Scientist: Which surface of the target does this binder cover?

Colleague: A patch of strands, loops and a short helix on a 2',5' RNA ligase from Micrococcaceae, where arginines lie alongside small nonpolar side chains. The structures and outcomes here are all computed, not measured, and may be mistaken.

Scientist: The target sequence is: MRSIELVFDDDTESAVRADWVRLAEAGLPSLAGHTGASNRPHLTLAAGAELFVPPLHAFEGALPLSVDFSGVQVFAAGRDKYVLARSVVLTTPLRKVHQRLHREIGGAVPQTLPGAWTPHVTLARRLTGEQLGKAMDLLDLRLGGTIVAARLWDSTTRSVTGL

The starting minibinder, 81 residues long, is: LSEEQREENREIREAPMDQFEDMGIDFAGLIPYLTPEERREMAEIINALETNEDLSAEEIIEYADRMARIMVRASRRQMAQ

In silico complex, binder last:
Amino acid sequence: MRSIELVFDDDTESAVRADWVRLAEAGLPSLAGHTGASNRPHLTLAAGAELFVPPLHAFEGALPLSVDFSGVQVFAAGRDKYVLARSVVLTTPLRKVHQRLHREIGGAVPQTLPGAWTPHVTLARRLTGEQLGKAMDLLDLRLGGTIVAARLWDSTTRSVTGL
Amino acid sequence: LSEEQREENREIREAPMDQFEDMGIDFAGLIPYLTPEERREMAEIINALETNEDLSAEEIIEYADRMARIMVRASRRQMAQ
């Protein structure tokens, strides 16, 4: 599985990592428990099992970008379990970078394609409905920041490549 | 094994489902979109990951790659409706 991901400046990353810590300290599921060096707050633009990634032009002159977190998204994760994420506002610059990228790559999962993509940054996996309610009390839903770089994550080689 | 190495191995075993969940892909919702052959292969993969404590990191990664390919194909069938 390979994914093309946006990462944030230090201040924005610290703010999202603080969300992870607040959830963990309240005894909730959280990404704070993951110790891998690649475990950073990120925004996935594309992912696929057989993702075709040629030399890319989509990021040329496109970064840095402002990012606005505009509340939360919740995804189903099996019976009575959910994923909690910060929603990312799909600004015109962000939409254009994402569209350019998908004109250059192939093999992305449908959920990351233009028209289906709901940009977000994951905070926690496999929460119950009750745990979601507790999590909402701990988050400040107003957060802004800066996207500074793109990376390719390859879970087969467990490697990160700057893009 | 160090605590860091034990945690890394645990993350490798969990990573396939974590990656799909992070994209909003619900595995339970994909089951109807698996072929009979894909259901058998998925059952083999899940059983190996859950019960075989002797798997190397390379073997775990190979199982994860097979699972990811099945999940992407099923997701494409689901979204095509």

I need a binder at least as good as the baseline, meaning the best design so far. Does the D65->E variant clear that bar?

Colleague: Yes, it is predicted to roughly match it. In binder helix 4, D65 only grazes the target's M1 and T156. The longer glutamate hydrogen-bonds to T156, but without a clear benefit, so D65 stays.

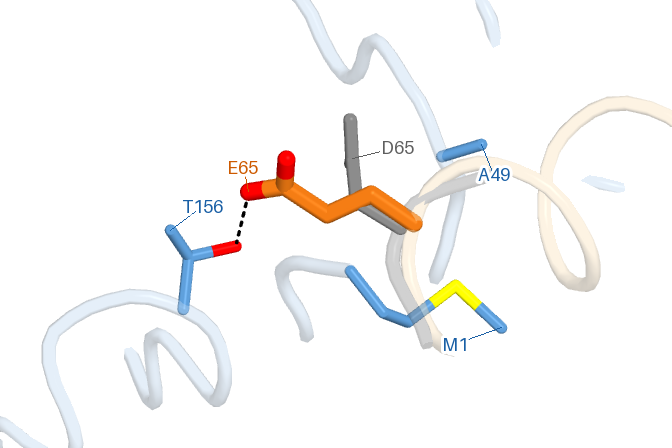
D65->E near target M1, A49 and T156, with the old side chain gray, the new one orange and target residues blue. Only one of the repeated predictions is pictured each time, with dashes for its possible hydrogen bonds; the text counts only contacts that most of the models share.

Scientist: Is D18->W with S75->F bad news for binding?

Colleague: Yes, very bad news in the prediction. In binder helix 1, D18 forms salt bridges with target R125 and R126; tryptophan rests against H34 and R125 but cannot pair charges. In helix 4, the binder's F75 trades serine's hydrogen bond to target Q111 for packing on V109, P110 and Q111, while binder R76 leaves P110. The lost salt bridges are a plausible cause, though either substitution could contribute.

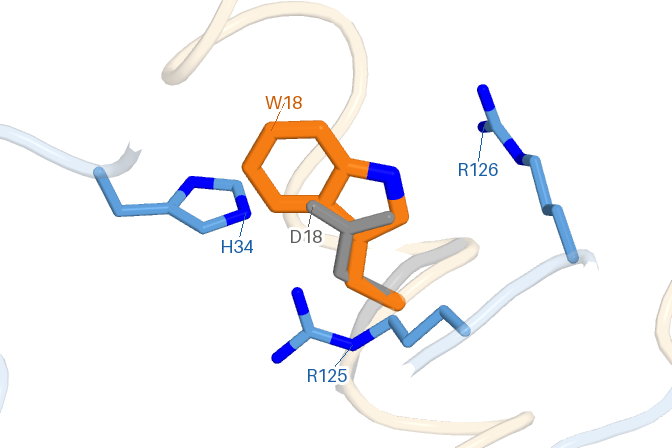
D18->W beside target H34, R125 and R126.

Scientist: Would D26->V with I61->S count as affinity-maturing?

Colleague: No, predicted affinity erodes sharply. The binder's loop residue D26 touches target A76 and hydrogen-bonds to the G78 backbone, while I61 in helix 4 lies against target T156 and R158. Valine's side chain cannot hydrogen-bond and serine offers less packing surface, but the variant cannot be placed reliably, so its contacts are unknown.

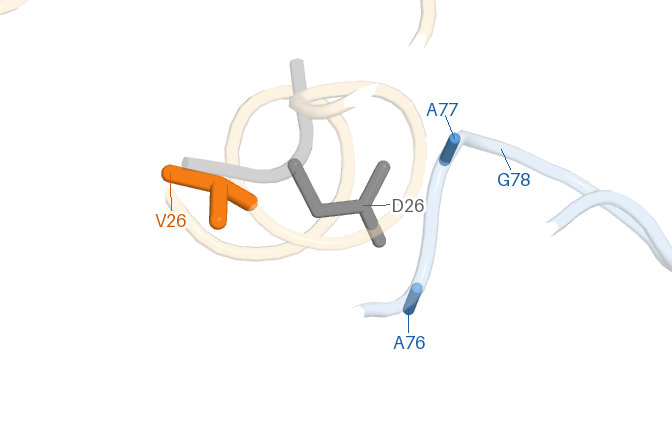
D26->V near target A76, A77 and G78, with the variant laid onto the baseline's pose.

Scientist: Does Q19->L with E21->W at least equal the baseline?

Colleague: No, it is predicted to fall short. Both sit in helix 1. Leucine keeps glutamine's contact with target M1. Tryptophan still meets target A77 but merely leans on R126, where glutamate forms a salt bridge. Binder E14 and M23 gain packing, while D26 loses its bond to target G78. The added packing apparently fails to repay the polar losses.

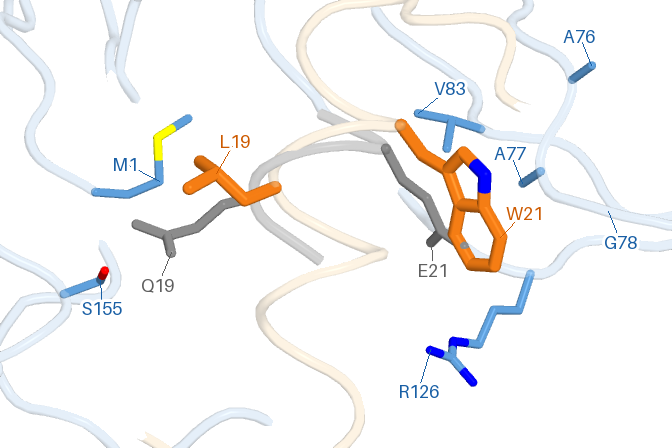
Q19->L and E21->W with target residues including M1, A77, G78 and R126.

Scientist: Is D26->E with R76->H bad news?

Colleague: No, the prediction is neither good nor bad. Glutamate preserves the loop's contacts with target A76 and G78. In helix 4, histidine keeps arginine's packing on target P110 but drops its hydrogen bond to the G107 backbone, suggesting that bond is dispensable here. The baseline is unchanged.

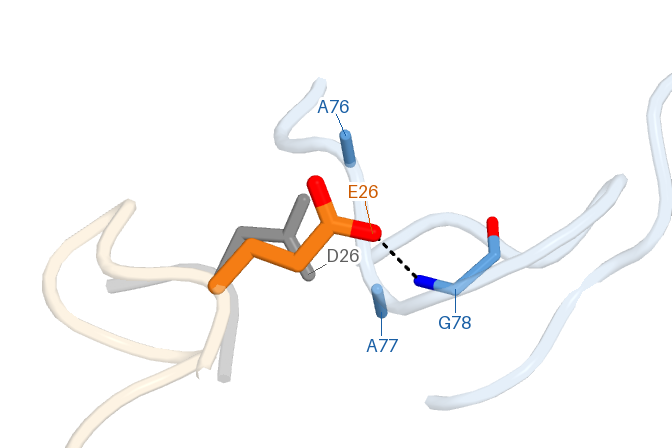
D26->E beside target A76, A77 and G78.

Scientist: Would E21->K with V72->L mature affinity?

Colleague: No, computed affinity drops steeply, and no dependable pose emerges. Lysine puts a positive charge where E21 pairs with target R126, so repulsion is plausible. Leucine also adds bulk where V72, in helix 4, meets target V109, and the two effects cannot be separated.

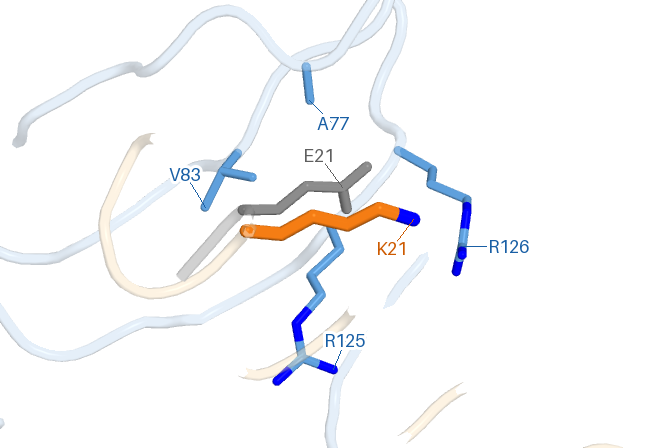
E21->K near target A77, V83, R125 and R126.

Scientist: Does M23->N with I25->Q clear the bar?

Colleague: No, it is predicted to fall far short. M23 in helix 1 nestles against target A47, V109 and T112, and the binder's loop residue I25 against target Q111. The variant has no trustworthy placement, but polar amides probably replace this hydrophobic packing poorly, since shielding them from water is costly.

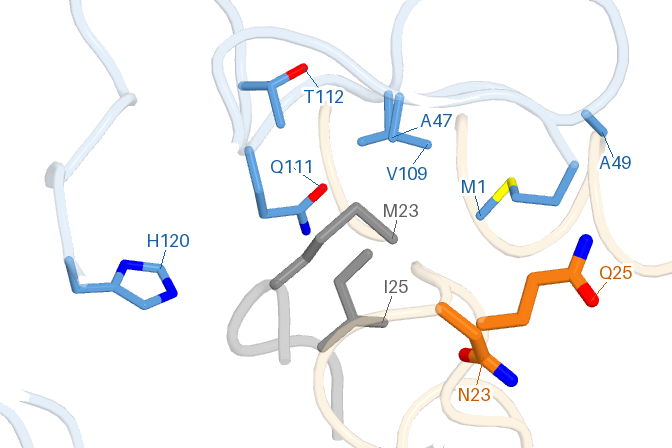
M23->N and I25->Q laid onto the baseline's pose, near target residues including A47, V109, Q111 and T112.

Scientist: Does D18->A with I25->H spell trouble for binding?

Colleague: Yes, serious trouble is predicted, and the binding position becomes uncertain. Alanine removes the carboxylate that pairs with target R125 and R126, while histidine puts a polar ring where isoleucine meets target Q111. Either could be responsible.

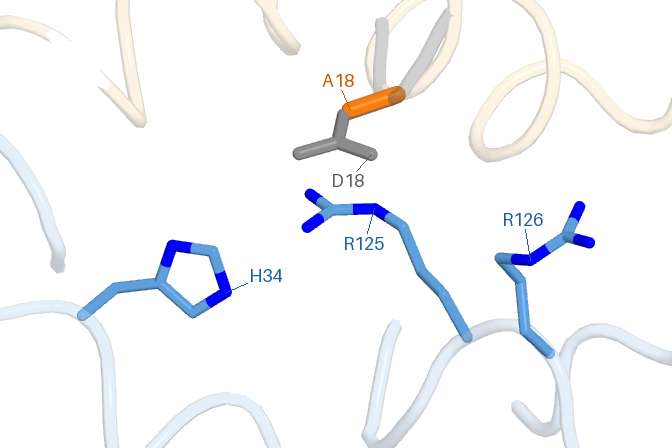
D18->A near target H34, R125 and R126.

Scientist: Is I12->T an affinity-maturing substitution?

Colleague: No, modelled affinity stays about flat. I12 in helix 1 lies against target R158, which the smaller threonine only brushes. Binder E11 gains a salt bridge to that arginine, perhaps compensating. The baseline keeps I12.

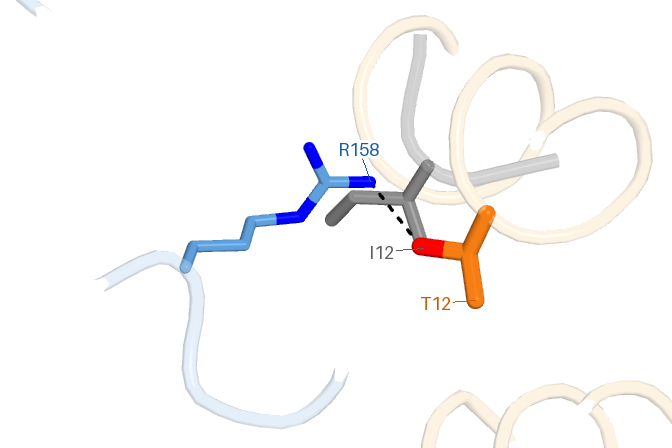
I12->T beside target R158.

Scientist: Is M23->I with D26->L at least as good as the baseline?

Colleague: No, it is expected to bind far less well, and its pose is unresolved. Branched isoleucine may fit poorly where flexible methionine meets target A47, V109 and T112, and leucine's side chain cannot hydrogen-bond to target G78. Neither explanation is tested alone.

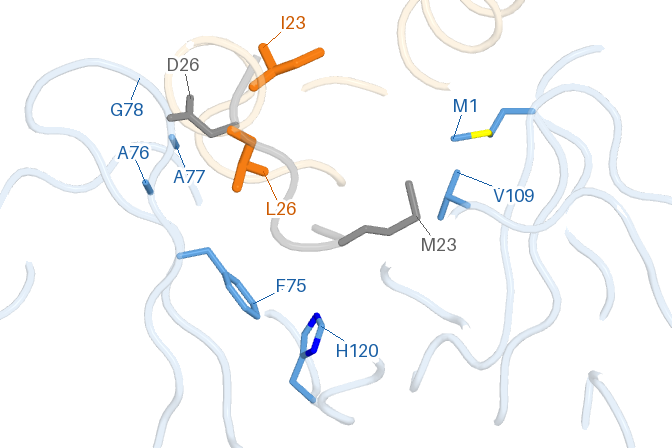
M23->I and D26->L laid onto the baseline's pose, near target residues including M1, A76, G78 and V109.

Scientist: Is Q5->I with I61->H bad news for binding?

Colleague: Yes, predicted binding weakens. Position 5 in helix 1 makes no lasting target contact with either side chain. H61 keeps isoleucine's contact with target T156 but loses R158. Binder Q19 gains a hydrogen bond to target S155, while binder D26 loses its bond to target G78. Those losses may explain the decline, though neither substitution is isolated.

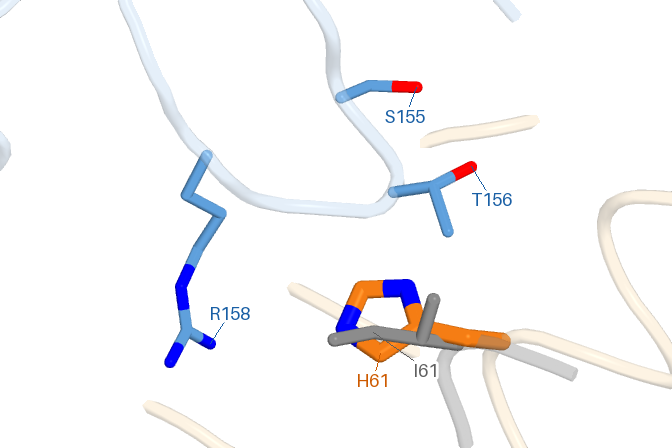
I61->H near target S155, T156 and R158.

Scientist: Would R13->A be considered affinity-maturing?

Colleague: Yes, it improves predicted affinity, and this variant becomes the baseline. Neither arginine nor alanine at this helix 1 position holds a contact with the target. Elsewhere, binder E21 gains packing on target V83, and binder M79 on target Q111. Alanine may favor the helix, or removing a positive charge may suit this arginine-rich surface, but direct contacts do not explain the gain.

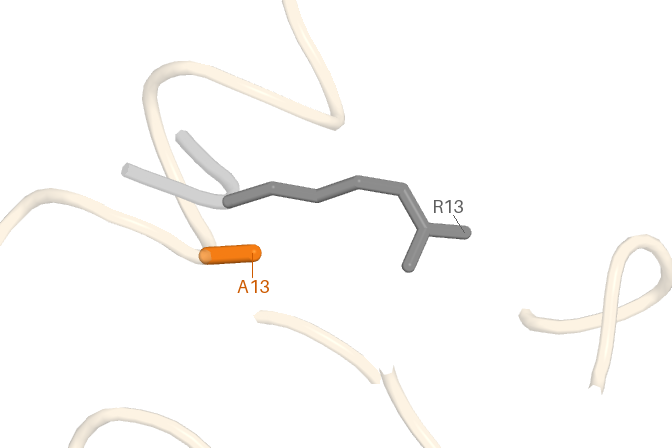
R13->A, with no target residue close enough to be drawn.

Scientist: Does I61->D hold its own against the new baseline?

Colleague: No, it is predicted to fall far short. Aspartate exchanges isoleucine's packing on target T156 for a salt bridge with R158. Binder Q19 gains a hydrogen bond to target S155, while binder A68 loses contact with target M1. The new charge pair apparently cannot repay the lost packing and the cost of stripping water from a carboxylate.

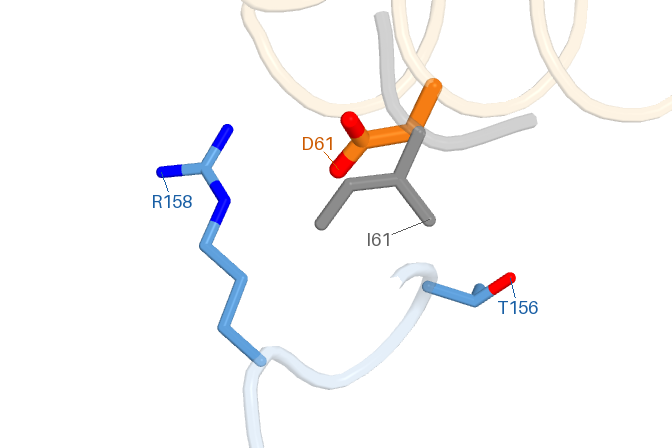
I61->D beside target T156 and R158.

Scientist: Is E8->D with E21->Q bad news?

Colleague: Yes, modelled binding suffers. In helix 1, E8 lies against target R158 and forms a salt bridge with it, but the shorter aspartate scarcely reaches. Neutral Q21 still touches target A77 but loses V83 and the salt bridge to R126. Both substitutions remove charge pairs, so either could explain the decline.

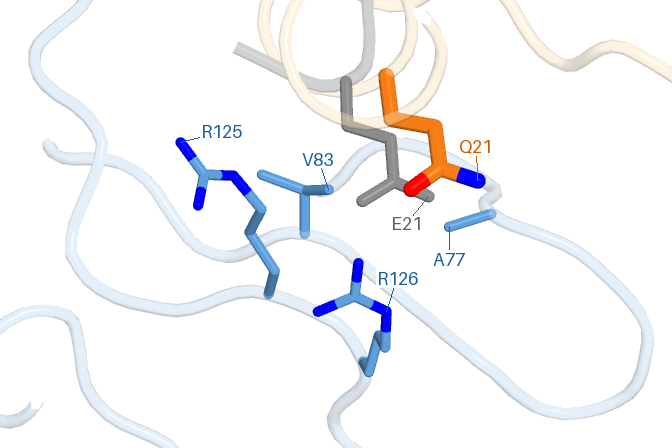
E21->Q near target A77, V83, R125 and R126.

Scientist: Would R69->W mature affinity?

Colleague: No, computed affinity erodes badly. In this baseline, R69 in helix 4 rests on target A49 and E50 and forms a salt bridge with E50. Tryptophan keeps the packing without the bridge, and binder E21 loses contact with target V83. An aromatic ring seems a poor replacement for a positive charge beside this acidic residue.

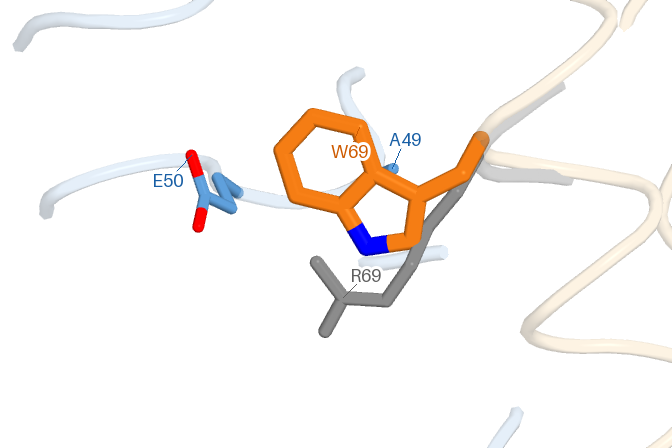
R69->W beside target A49 and E50.

Scientist: Does I61->Q with M79->F clear the bar?

Colleague: Yes, it is predicted to surpass the baseline, and both substitutions are kept. Glutamine retains isoleucine's packing on target T156 and adds a hydrogen bond to the S155 backbone. In helix 4, F79 keeps methionine's contact with target P110 and exchanges Q111 for A116. Binder Q19 gains a bond to target S155, and binder E21 and D22 gain packing on target R125, though D22 leaves target T122. Adding hydrogen bonds while preserving packing may be what helps, but neither substitution can take sole credit.

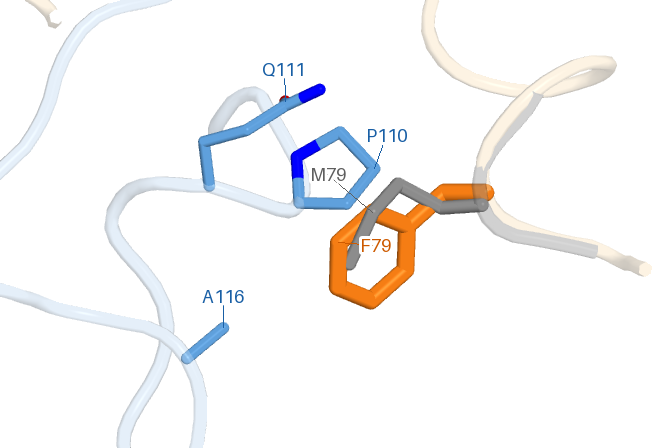
M79->F near target P110, Q111 and A116.

Scientist: Which design is best overall?

Colleague: The one carrying R13->A, I61->Q and M79->F. It is predicted to bind far better than the start, with a confidently modelled interface. Its sequence is: LSEEQREENREIAEAPMDQFEDMGIDFAGLIPYLTPEERREMAEIINALETNEDLSAEEIQEYADRMARIMVRASRRQFAQ

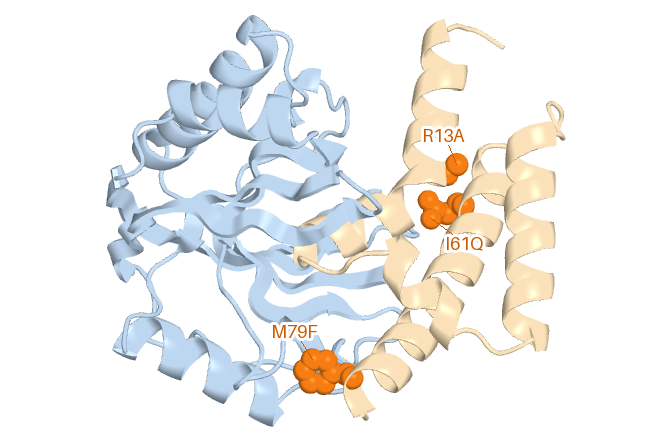
The final complex, with the target pale blue, the binder pale orange and the side chains from R13->A, I61->Q and M79->F as orange spheres.

Scientist: So what does this target want from a binder?

Colleague: The predictions favor acidic side chains on helix 1: binder D18, E21 and D22 facing target R125 and R126, and a glutamate at position 8 long enough to reach target R158. They favor hydrophobic residues at binder 23, 25, 72 and 79 around the target's V109 to T112 stretch, and aspartate or glutamate at 26 to bond with target G78. Binder position 69 suits arginine beside target E50, position 61 suits a glutamine that both packs and hydrogen-bonds, and position 13 does better with alanine than arginine.

They disfavor aspartate at 61 and tryptophan at 69. With less certainty, because those substitutions come in pairs, they also argue against removing or reversing the charges at 18 and 21, making 23 or 25 polar, and making 26 hydrophobic.